# Antibody substitutions at the surface of a Rieske iron-sulfur subunit

The target is the cytochrome bc1 complex Rieske iron-sulfur subunit from Streptomycetaceae: MSDHPATRRTVLQSAAVASVACLGLSACGGPKPMPETDLGSPEQVPVGGAKVFPEQRVIVAQPAKGSFKAFSARCTHQGCVVGGNVDSHGVVTCPCHGSRFNTATGAVVQGPADAPLDTVPVRVRGGKLIAGGAQG

The starting binder is an antibody Fv with heavy and light variable domains: VH: EVQLVESGAEVKKPGASVKVSCKASGYTFTKYQITWVRQAPGQGLEWMGWILPKIDLTNYAQRLQGRVTMTTDTSTSTAYMELRSLRSDDTAVYYCARLYFSRGPGPQIYLDPWGQGTLVTVSS VL: DIQMTQSPSSLSASVGDRVTITCRASQSVILFLNWYQQKPGKAPKLLISAASRLQSGVPSRFSGSGSGTDFTLTISSLQPDDFATYYCQQIWDGSRTFGQGTKLEIK

Backbone model:
């Protein structure tokens, strides 16, 4: 019998949306997905880097050409907008209390925040970065 | 109603210290930082620093490092700013203000409300 | 600390004039830029946050624009209540530095 990884992101997508909503979120409804939002040209995001979209509260990284990841720019400490230039280590700083996050992973680099940034779906459609909506 | 009420005006001699208080009401005191800003007569606004209540995380303006201390008392929802080794050019109105931020869309981060201001006069 | 430079330092204008005030940051602050109005003897009052977001209760003749390092406050048709001093403020890097102010006086 082949060994299967015990937990996969795909399993969490289909069955665990309700389970994840109950485990870490109020009222089992969880956070509502961000509506689909047009961020403009994917050329705004440097290859090997990231860009903050503060109006839409989204950070988008492009770790390899044409490959995008996105995170909520909502600071997990108290909900302030994470902004700032992405520094030479790929890190952004929240202006409210100085929490710092890795833009490639969403991980906390420096408190007072103690949880990673939420992930956000992102894709290129019609030559534009589209954040939010259903994962696809 | 969100309010910040500051202590009364003070007259000090050079070399003394002053401690201005700022009592907050109408909101969760520990959620937002308190920022201190001063304004010398006829001059612009000068940021002095901020404090996050309870954990007492601070950030001071570089030119005031070593002379300023900010503290809070969460049981009374009061912030304090102490400025030491006073000089005549420290004569100013001293404001406290809450750094508000929204959890909604967009980067809405700003100072609101402000205290009424505390005049500190330093004279021989 | 990020330096904020306002221009002009003062200006005289008449009721009905269109007025522009500029603010330049020493490095990009993206959209983390506020505008305040201050009248003599009063604490500053927020007009605009996030470079262009008008605060509730502020007249629509006020507008803000810009991003990065260059920002503008515009009053489209000056009213008597608008004679005051105006300040920009950045809130980008944990410092909260202000421009030096622009005093707007009646001509």
């Amino acid at each position: 019998m082949s060994d299967h990884p015990a937990t996969r992101r795909t399993v969490l997508q289909s069955a665990a949306v309700a389970s994840v909503a109950c485990l870490g979120l109020s009222a089992c409804g969880g956070p509502k997905p961000m509506p689909e939002t047009d961020l403009g040209s994917p050329e705004q995001v440097p290859v090997g880097g990231a860009k903050v979209f503060p109006e839409q509260r989204v950070i988008v990284a492009q770790p390899a050409k044409g490959s995008f990841k996105a995170f909520s720019a909502r600071c997990t400490h108290q909900g302030c907008v994470v902004g700032g230039n992405v520094d030479s280590h790929g890190v952004v700083t929240c202006p409210c209390h100085g929490s710092r996050f890795n833009t490639a992973t969403g991980a906390v680099v420096q408190g007072p925040a103690d949880a990673p940034l939420d992930t956000v779906p992102v894709r290129v459609r019609g030559g534009k970065l589209i954040a939010g909506g259903a994962q696809g | 109603e969100v309010q910040l009420v500051e202590s009364g005006a003070e007259v000090k001699k050079p070399g003394a210290s002053v401690k201005v208080s700022c009592k907050a009401s109408g909101y969760t005191f520990t959620k937002y930082q308190i920022t201190w800003v001063r304004q010398a007569p006829g001059q612009g606004l000068e940021w002095m620093g901020w404090i996050l209540p309870k954990i007492d995380l601070t950030n001071y303006a570089q030119r005031l490092q070593g002379r300023v201390t900010m503290t809070t008392d969460t049981s009374t929802s009061t912030a304090y700013m102490e400025l030491r080794s006073l000089r005549s050019d420290d004569t100013a109105v001293y404001y406290c203000a809450r750094l508000y931020f929204s959890r909604g869309p967009g980067p809405q981060i700003y100072l609101d409300p402000w205290g009424q201001g505390t005049l500190v006069t330093v004279s021989s | 600390d990020i330096q904020m430079t306002q221009s002009p330092s003062s200006l005289s204008a008449s009721v009905g004039d269109r007025v522009t005030i500029t603010c330049r940051a020493s490095q990009s602050v993206i959209l983390f830029l506020n505008w305040y109005q201050q009248k003599p003897g009063k604490a500053p009052k927020l007009l605009i946050s996030a470079a262009s977001r008008l605060q509730s209760g502020v007249p629509s003749r006020f507008s803000g624009s810009g991003s990065g390092t260059d920002f503008t406050l515009t009053i489209s048709s000056l009213q008597p209540d608008d004679f005051a001093t105006y300040y920009c403020q950045q809130i980008w890097d944990g410092s909260r530095t202000f421009g030096q102010g622009t005093k707007l006086e009646i001509k």

The site consists mostly of target loops. At the start, the heavy chain covers the region of Gln78, Cys80, Cys96 and His97, while the light chain meets Pro54, Glu55, Val81, Gly83 to Asn85, and Pro95. Numbering runs sequentially along each chain, not by an antibody scheme.

Nothing here is measured: all structures and binding effects are computed predictions. Each mutant is built from and compared with the current lead, initially the starting design.

## CDR-L1 and the heavy-chain loops

Problem. What does light I30Y, in CDR-L1, do to predicted binding?

Solution. Predicted binding is much stronger, and this mutant becomes the current lead. Ile30 rests against target Pro54. Tyrosine keeps that contact and adds a hydrogen bond to target Lys51, while heavy Gln33 gains contact with target His97. A ring tipped with a hydroxyl probably suits this spot because it can serve both the nonpolar proline and the polar lysine.

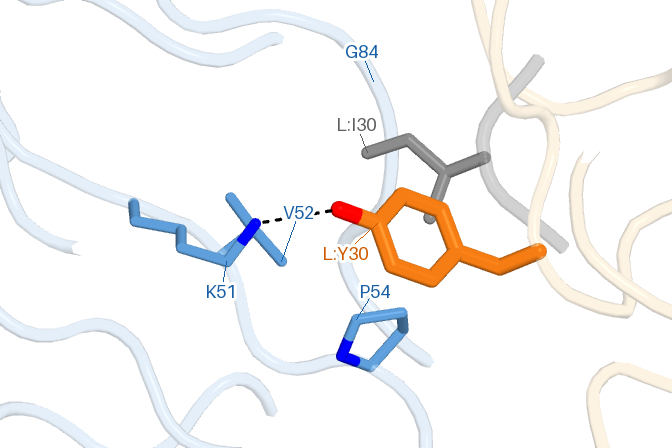
Light I30Y near target Lys51, Val52 and Pro54, with the old side chain gray, the new one orange and target residues blue. Each close-up shows one of several predicted models, with close polar atoms joined by dashes; the description keeps to bonds found in a majority of the models.

Problem. How does heavy I55L, in CDR-H2, compare?

Solution. It scores level with the current lead and is not kept. Ile55 only grazes target Pro112, whereas leucine settles against it, and heavy Arg103 gains a hydrogen bond to the target Gln78 backbone. These added contacts bring no clear advantage.

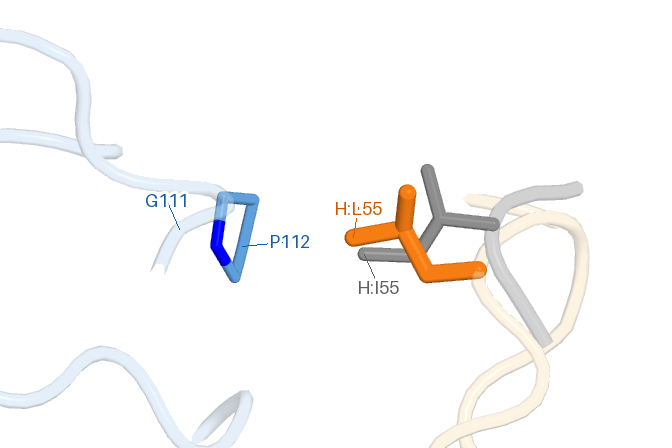
Heavy I55L beside target Gly111 and Pro112.

Problem. What follows from enlarging a CDR-H3 ring with heavy F101W?

Solution. Predicted affinity falls, so Phe101 stays. Both rings lie against target Gln78, Cys96 and His97, so the contacts do not explain the loss. The larger indole may simply fit less comfortably between these loops.

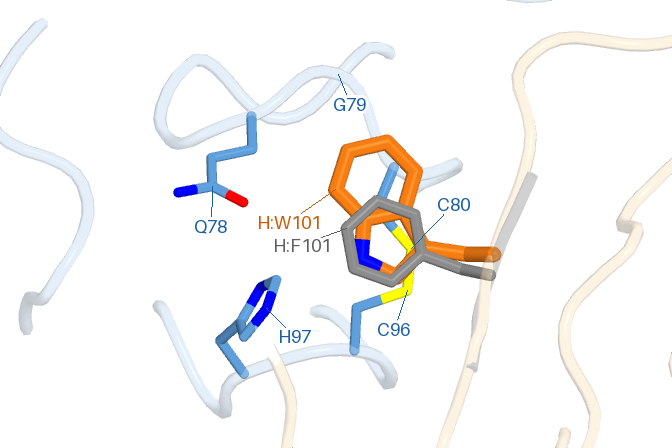
Heavy F101W among target Gln78, Cys80, Cys96 and His97.

Problem. What happens when heavy L52I in CDR-H2 joins light D93M in CDR-L3?

Solution. The mutant scores far below the current lead and is dropped. Beforehand, heavy Leu52 contacts target His97 and Pro112, and light Asp93 brushes target Gly84. The mutant cannot be placed reliably on the target, so its contacts are unknown, and either substitution or both could be responsible.

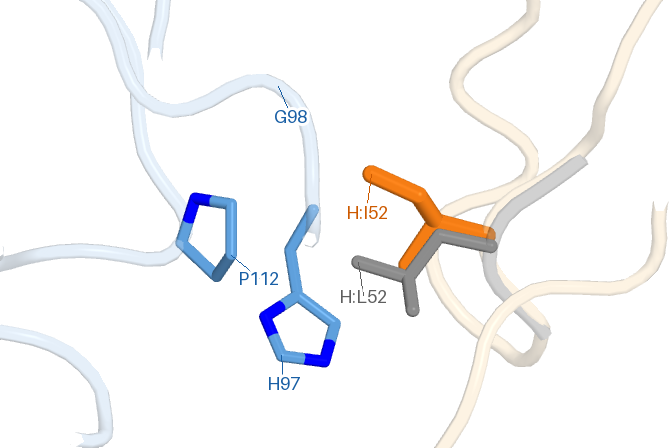
Heavy L52I, with the mutant laid onto the earlier design's pose, near target His97, Gly98 and Pro112.

Problem. How does light F32N, in CDR-L1, fare?

Solution. It is predicted to be very harmful, and Phe32 is retained. The phenyl ring spans target Pro54, Val81 and Gly83, while asparagine makes no lasting contact. Heavy Lys31 also loses target Gln78, and heavy Leu99 loses target Cys96. A small polar amide seems unable to cover this nonpolar patch, and the ring may help seat the whole Fv.

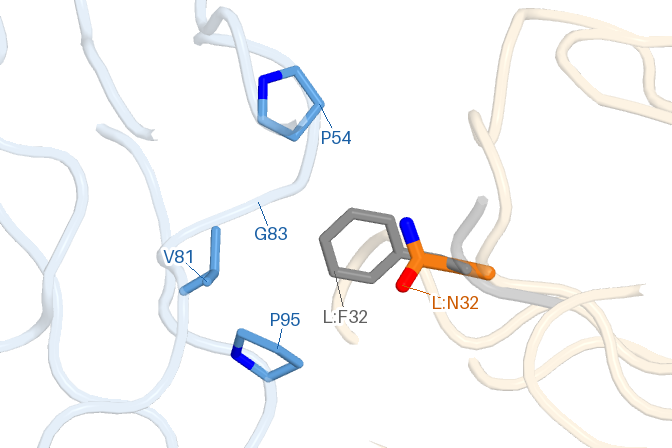
Light F32N near target Pro54, Val81, Gly83 and Pro95.

## Around the target histidines and their loops

Problem. What is the effect of heavy L52Y, in CDR-H2?

Solution. Predicted affinity increases, making this the current lead. Tyrosine preserves leucine's contacts with target His97 and Pro112 and extends to His77. The longer, flat side chain plausibly helps by covering more of this cluster of rings.

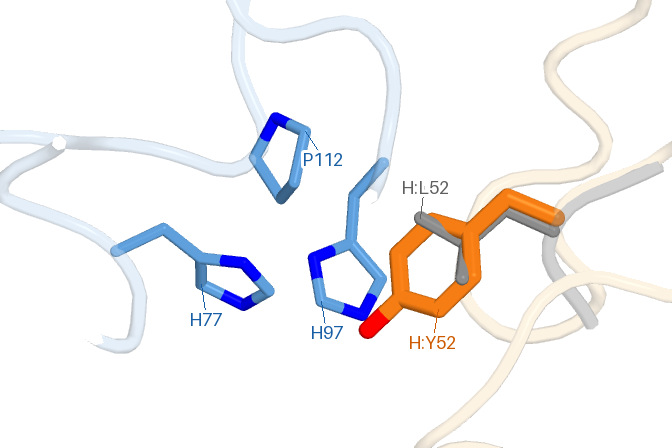
Heavy L52Y with target His77, His97 and Pro112.

Problem. What comes of heavy R103I, in CDR-H3?

Solution. The mutant scores above the current lead and replaces it. Arg103 sits close to target Arg74, bringing positive charges together. Isoleucine removes that pairing and lies against target Gly79. Relief of repulsion and the new nonpolar contact may both contribute.

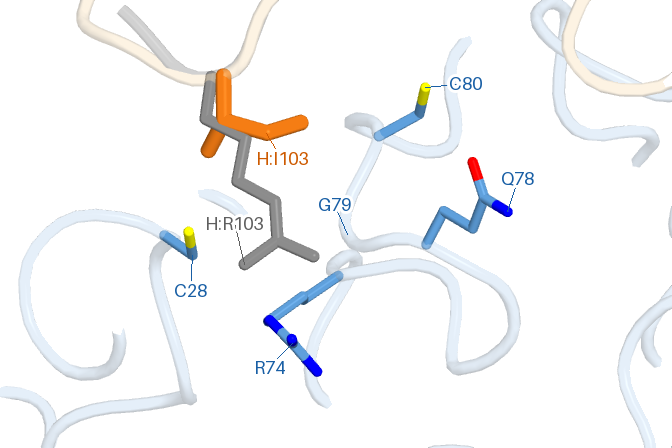
Heavy R103I near target Arg74, Gln78, Gly79 and Cys80.

Problem. How does heavy K54Y/light L31S, in CDR-H2 and CDR-L1, perform?

Solution. Predicted affinity is about unchanged, and the pair is not adopted. Neither lysine nor tyrosine at heavy 54 engages the target consistently. Serine at light 31 gives up leucine's glancing contact with target Glu55, and light Phe32 loses target Gly83. Both substituted positions appear peripheral, although opposing effects could cancel.

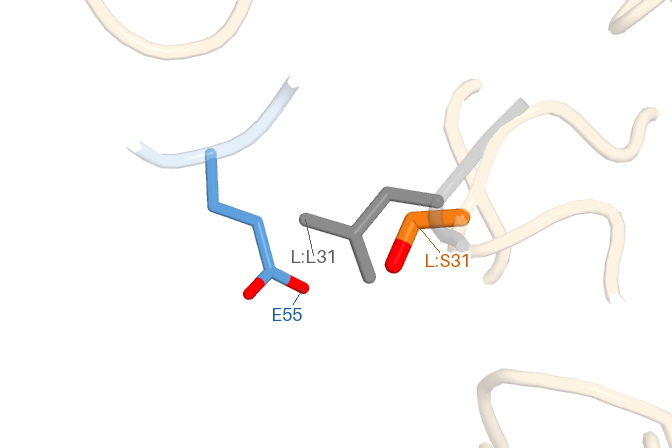
Light L31S beside target Glu55.

Problem. What if the pairing is heavy Q33L/light L31S, in CDR-H1 and CDR-L1?

Solution. Predicted binding is stronger, and both substitutions enter the current lead. Heavy Gln33 contacts target Cys96 and His97 and hydrogen-bonds to the Cys96 backbone. Leucine keeps the contacts without the bond. Light Ser31 again leaves target Glu55, and light Phe32 again loses Gly83.

Since the previous pair with L31S changes little, a better nonpolar fit by Leu33 is a reasonable guess. Neither substitution is tested alone, however, so the gain belongs to the pair.

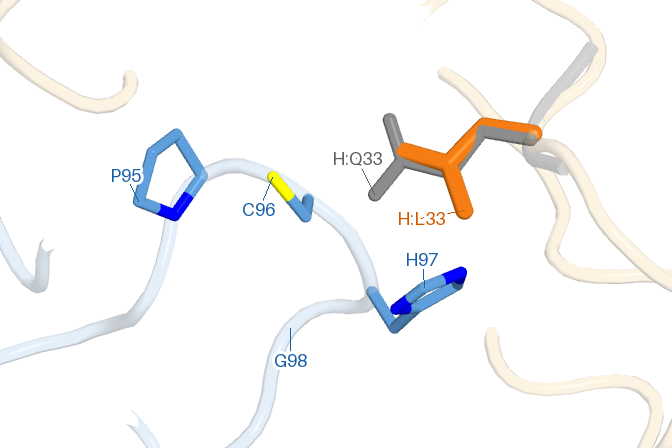
Heavy Q33L against target Pro95, Cys96, His97 and Gly98.

## CDR-H3 and CDR-L3

Problem. Does shortening a CDR-H3 side chain with heavy I103V matter?

Solution. It is predicted to be harmless, but with no clear gain Ile103 stays. Valine meets target Gly79 and Cys80 just as isoleucine now does, and heavy Pro107 picks up target Arg57. Either uncharged, branched side chain appears sufficient here.

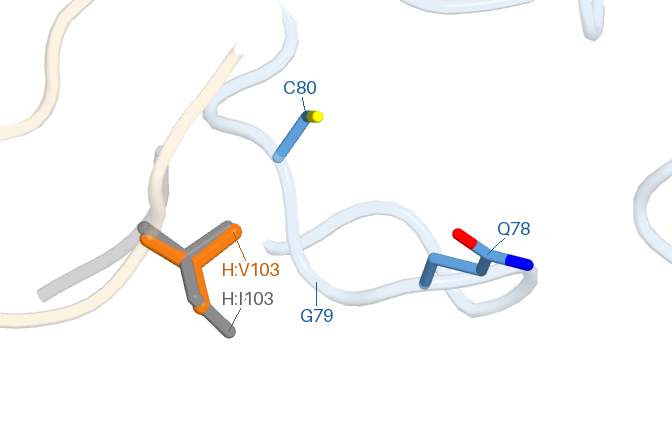
Heavy I103V near target Gln78, Gly79 and Cys80.

Problem. What does heavy P107A do in the same loop?

Solution. Predicted affinity holds steady, and the current lead stands. Proline rests on target Val81, whereas alanine only skims target Arg57. The Val81 contact seems to contribute little.

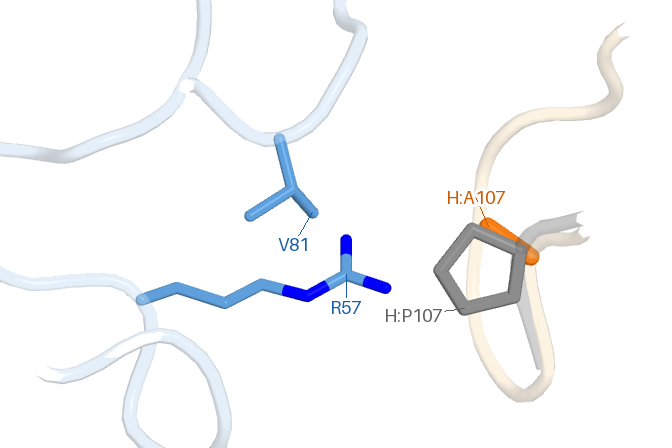
Heavy P107A near target Arg57 and Val81.

Problem. How does light Q27T/D93S, in CDR-L1 and CDR-L3, compare?

Solution. It scores about the same and is not carried forward. Light Gln27 hydrogen-bonds to target Asn85, which the shorter threonine hardly reaches. Meanwhile, serine turns Asp93's faint contact with target Gly84 and Asn85 into a closer fit, with a hydrogen bond to the Asn85 backbone. The gain may offset the loss.

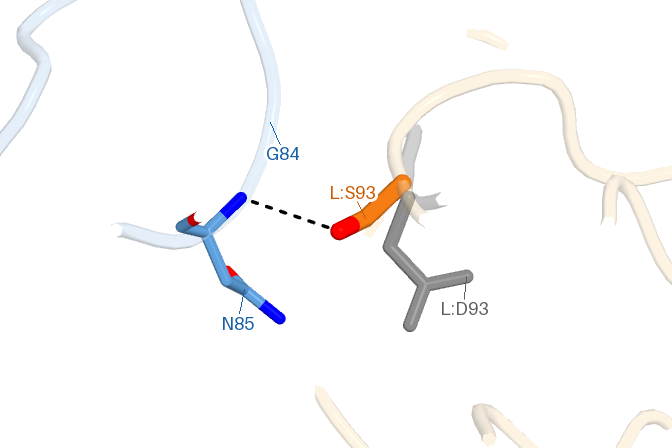
Light D93S, with the old binder laid onto the new pose, beside target Gly84 and Asn85.

Problem. What results from heavy L99M/light D93G, in CDR-H3 and CDR-L3?

Solution. Predicted affinity decreases sharply, and the mutant is set aside. Heavy Leu99 lightly touches target Pro95 and Cys96, and methionine sits more fully against Cys96. Glycine at light 93 loses the faint contacts with target Gly84 and Asn85, and neighboring Trp92 loses its backbone hydrogen bond to the Gly84 backbone. Glycine may loosen CDR-L3, but a poor fit by methionine cannot be excluded.

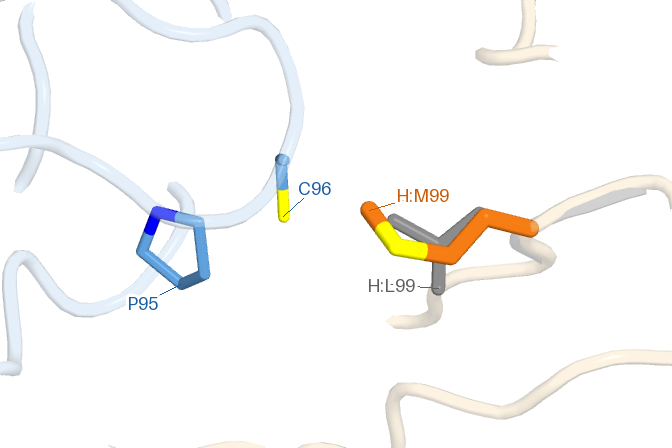
Heavy L99M beside target Pro95 and Cys96.

Problem. What happens with heavy P107G, in CDR-H3?

Solution. The substitution is predicted to be harmless, though it is not kept. Glycine gives up proline's contact with target Val81 and finds no stable replacement. Together with the alanine mutant, this suggests that neither proline's rigidity nor its contact is essential.

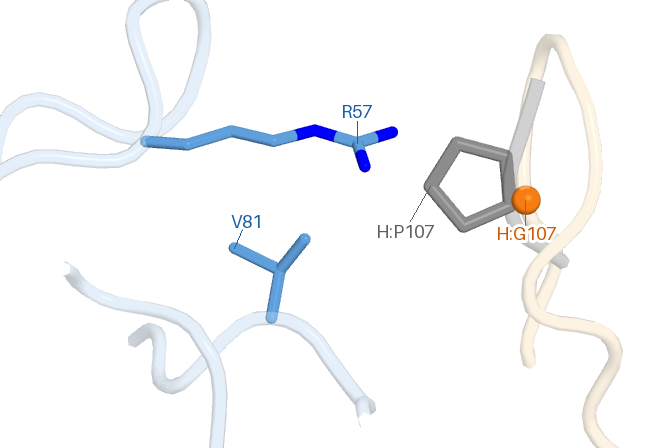
Heavy P107G near target Arg57 and Val81.

## The surface near His97 and the Pro54 edge

Problem. How does heavy Y52I, in CDR-H2, affect the design?

Solution. Predicted binding is far weaker, so Tyr52 remains. Of tyrosine's partners, target His77, His97 and Pro112, isoleucine keeps only His97. Heavy Leu57 also loses target Gly98, and heavy Ile103 loses target Cys80. Leucine reaches Pro112 from this position, so isoleucine's branching next to the backbone may be the trouble. That would also fit the earlier result for heavy L52I/light D93M.

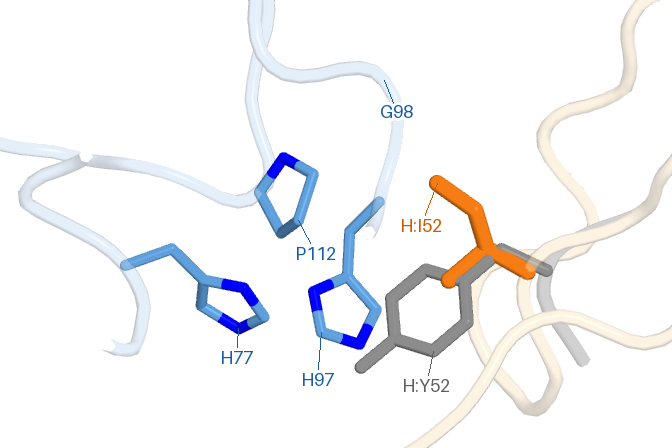
Heavy Y52I near target His77, His97, Gly98 and Pro112.

Problem. And what of heavy Y52N at the same position?

Solution. It scores on a par with the current lead, which is retained. Asparagine trades the ring's contacts for a hydrogen bond to the target His97 backbone. Heavy Ile103 loses target Cys80, and light Arg96 loses its hydrogen bond to the target Pro95 backbone. The new bond may compensate, which suggests that this position can work through either broad coverage or a well-placed polar group.

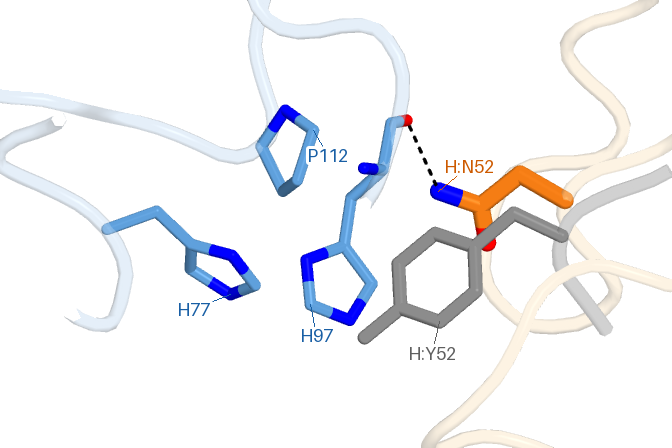
Heavy Y52N with target His77, His97 and Pro112.

Problem. What does heavy F101W/light Y30M, in CDR-H3 and CDR-L1, yield?

Solution. Predicted affinity falls steeply, and neither substitution is kept. Heavy Trp101 retains phenylalanine's contacts with target Cys80, Cys96 and His97, adds Gln78 and hydrogen-bonds to His97. Light Met30 keeps target Pro54 but cannot reproduce tyrosine's bond to Lys51. Light Phe32 regains target Gly83, while heavy Ile103 loses Cys80.

Both substitutions may cost something, since F101W alone is unfavorable on an earlier lead and Y30M removes a tyrosine that helps. Their shares cannot be separated.

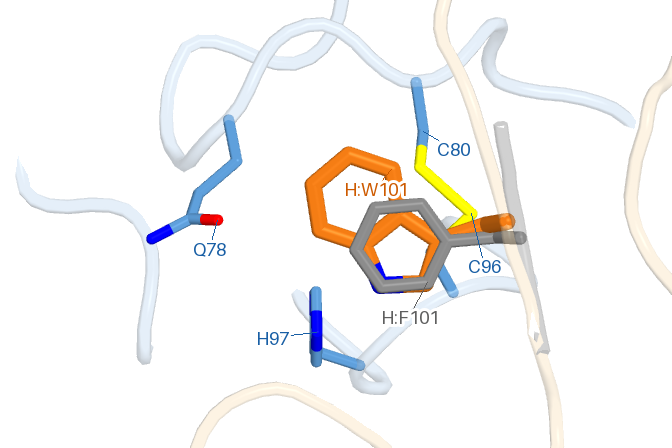
Heavy F101W among target Gln78, Cys80, Cys96 and His97.

## The whole interface

The best design overall carries heavy Q33L/L52Y/R103I and light I30Y/L31S. It scores far above the start, and its interface is predicted with confidence.

Its sequence is: VH: EVQLVESGAEVKKPGASVKVSCKASGYTFTKYLITWVRQAPGQGLEWMGWIYPKIDLTNYAQRLQGRVTMTTDTSTSTAYMELRSLRSDDTAVYYCARLYFSIGPGPQIYLDPWGQGTLVTVSS VL: DIQMTQSPSSLSASVGDRVTITCRASQSVYSFLNWYQQKPGKAPKLLISAASRLQSGVPSRFSGSGSGTDFTLTISSLQPDDFATYYCQQIWDGSRTFGQGTKLEIK

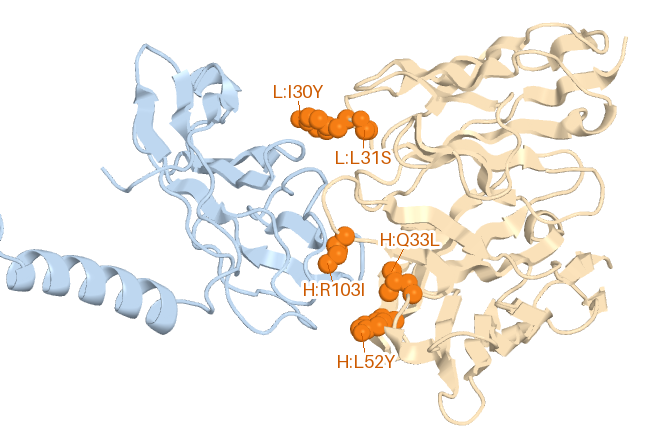
The whole final complex, with the target pale blue, the binder pale orange and side chains that differ from the start as orange spheres.

At the center, the predictions favor nonpolar cover for target Cys80, Pro95, Cys96 and His97, supplied by heavy Leu33, Phe101 and Ile109. Phenylalanine is preferred to tryptophan at heavy 101. Heavy 52 does well with tyrosine spanning target His77, His97 and Pro112, or with asparagine bonding to the His97 backbone. Heavy 103 favors an uncharged residue such as isoleucine or valine against target Gly79 and Cys80.

On the light chain, the predictions favor Tyr30, which joins contact with target Pro54 to a hydrogen bond with Lys51, and a nonpolar ring at position 32. Light Trp92 lies along target Gly83 to Asn85, and light Arg96 bonds to the target Pro95 backbone, although neither is varied here. Heavy 55 and 107 tolerate the replacements tried.

The predictions argue against arginine near target Arg74, isoleucine at heavy 52, tryptophan at heavy 101 and asparagine at light 32. Methionine or glycine at light 93 and methionine at heavy 99 also deserve caution, though each appears only in a double mutant.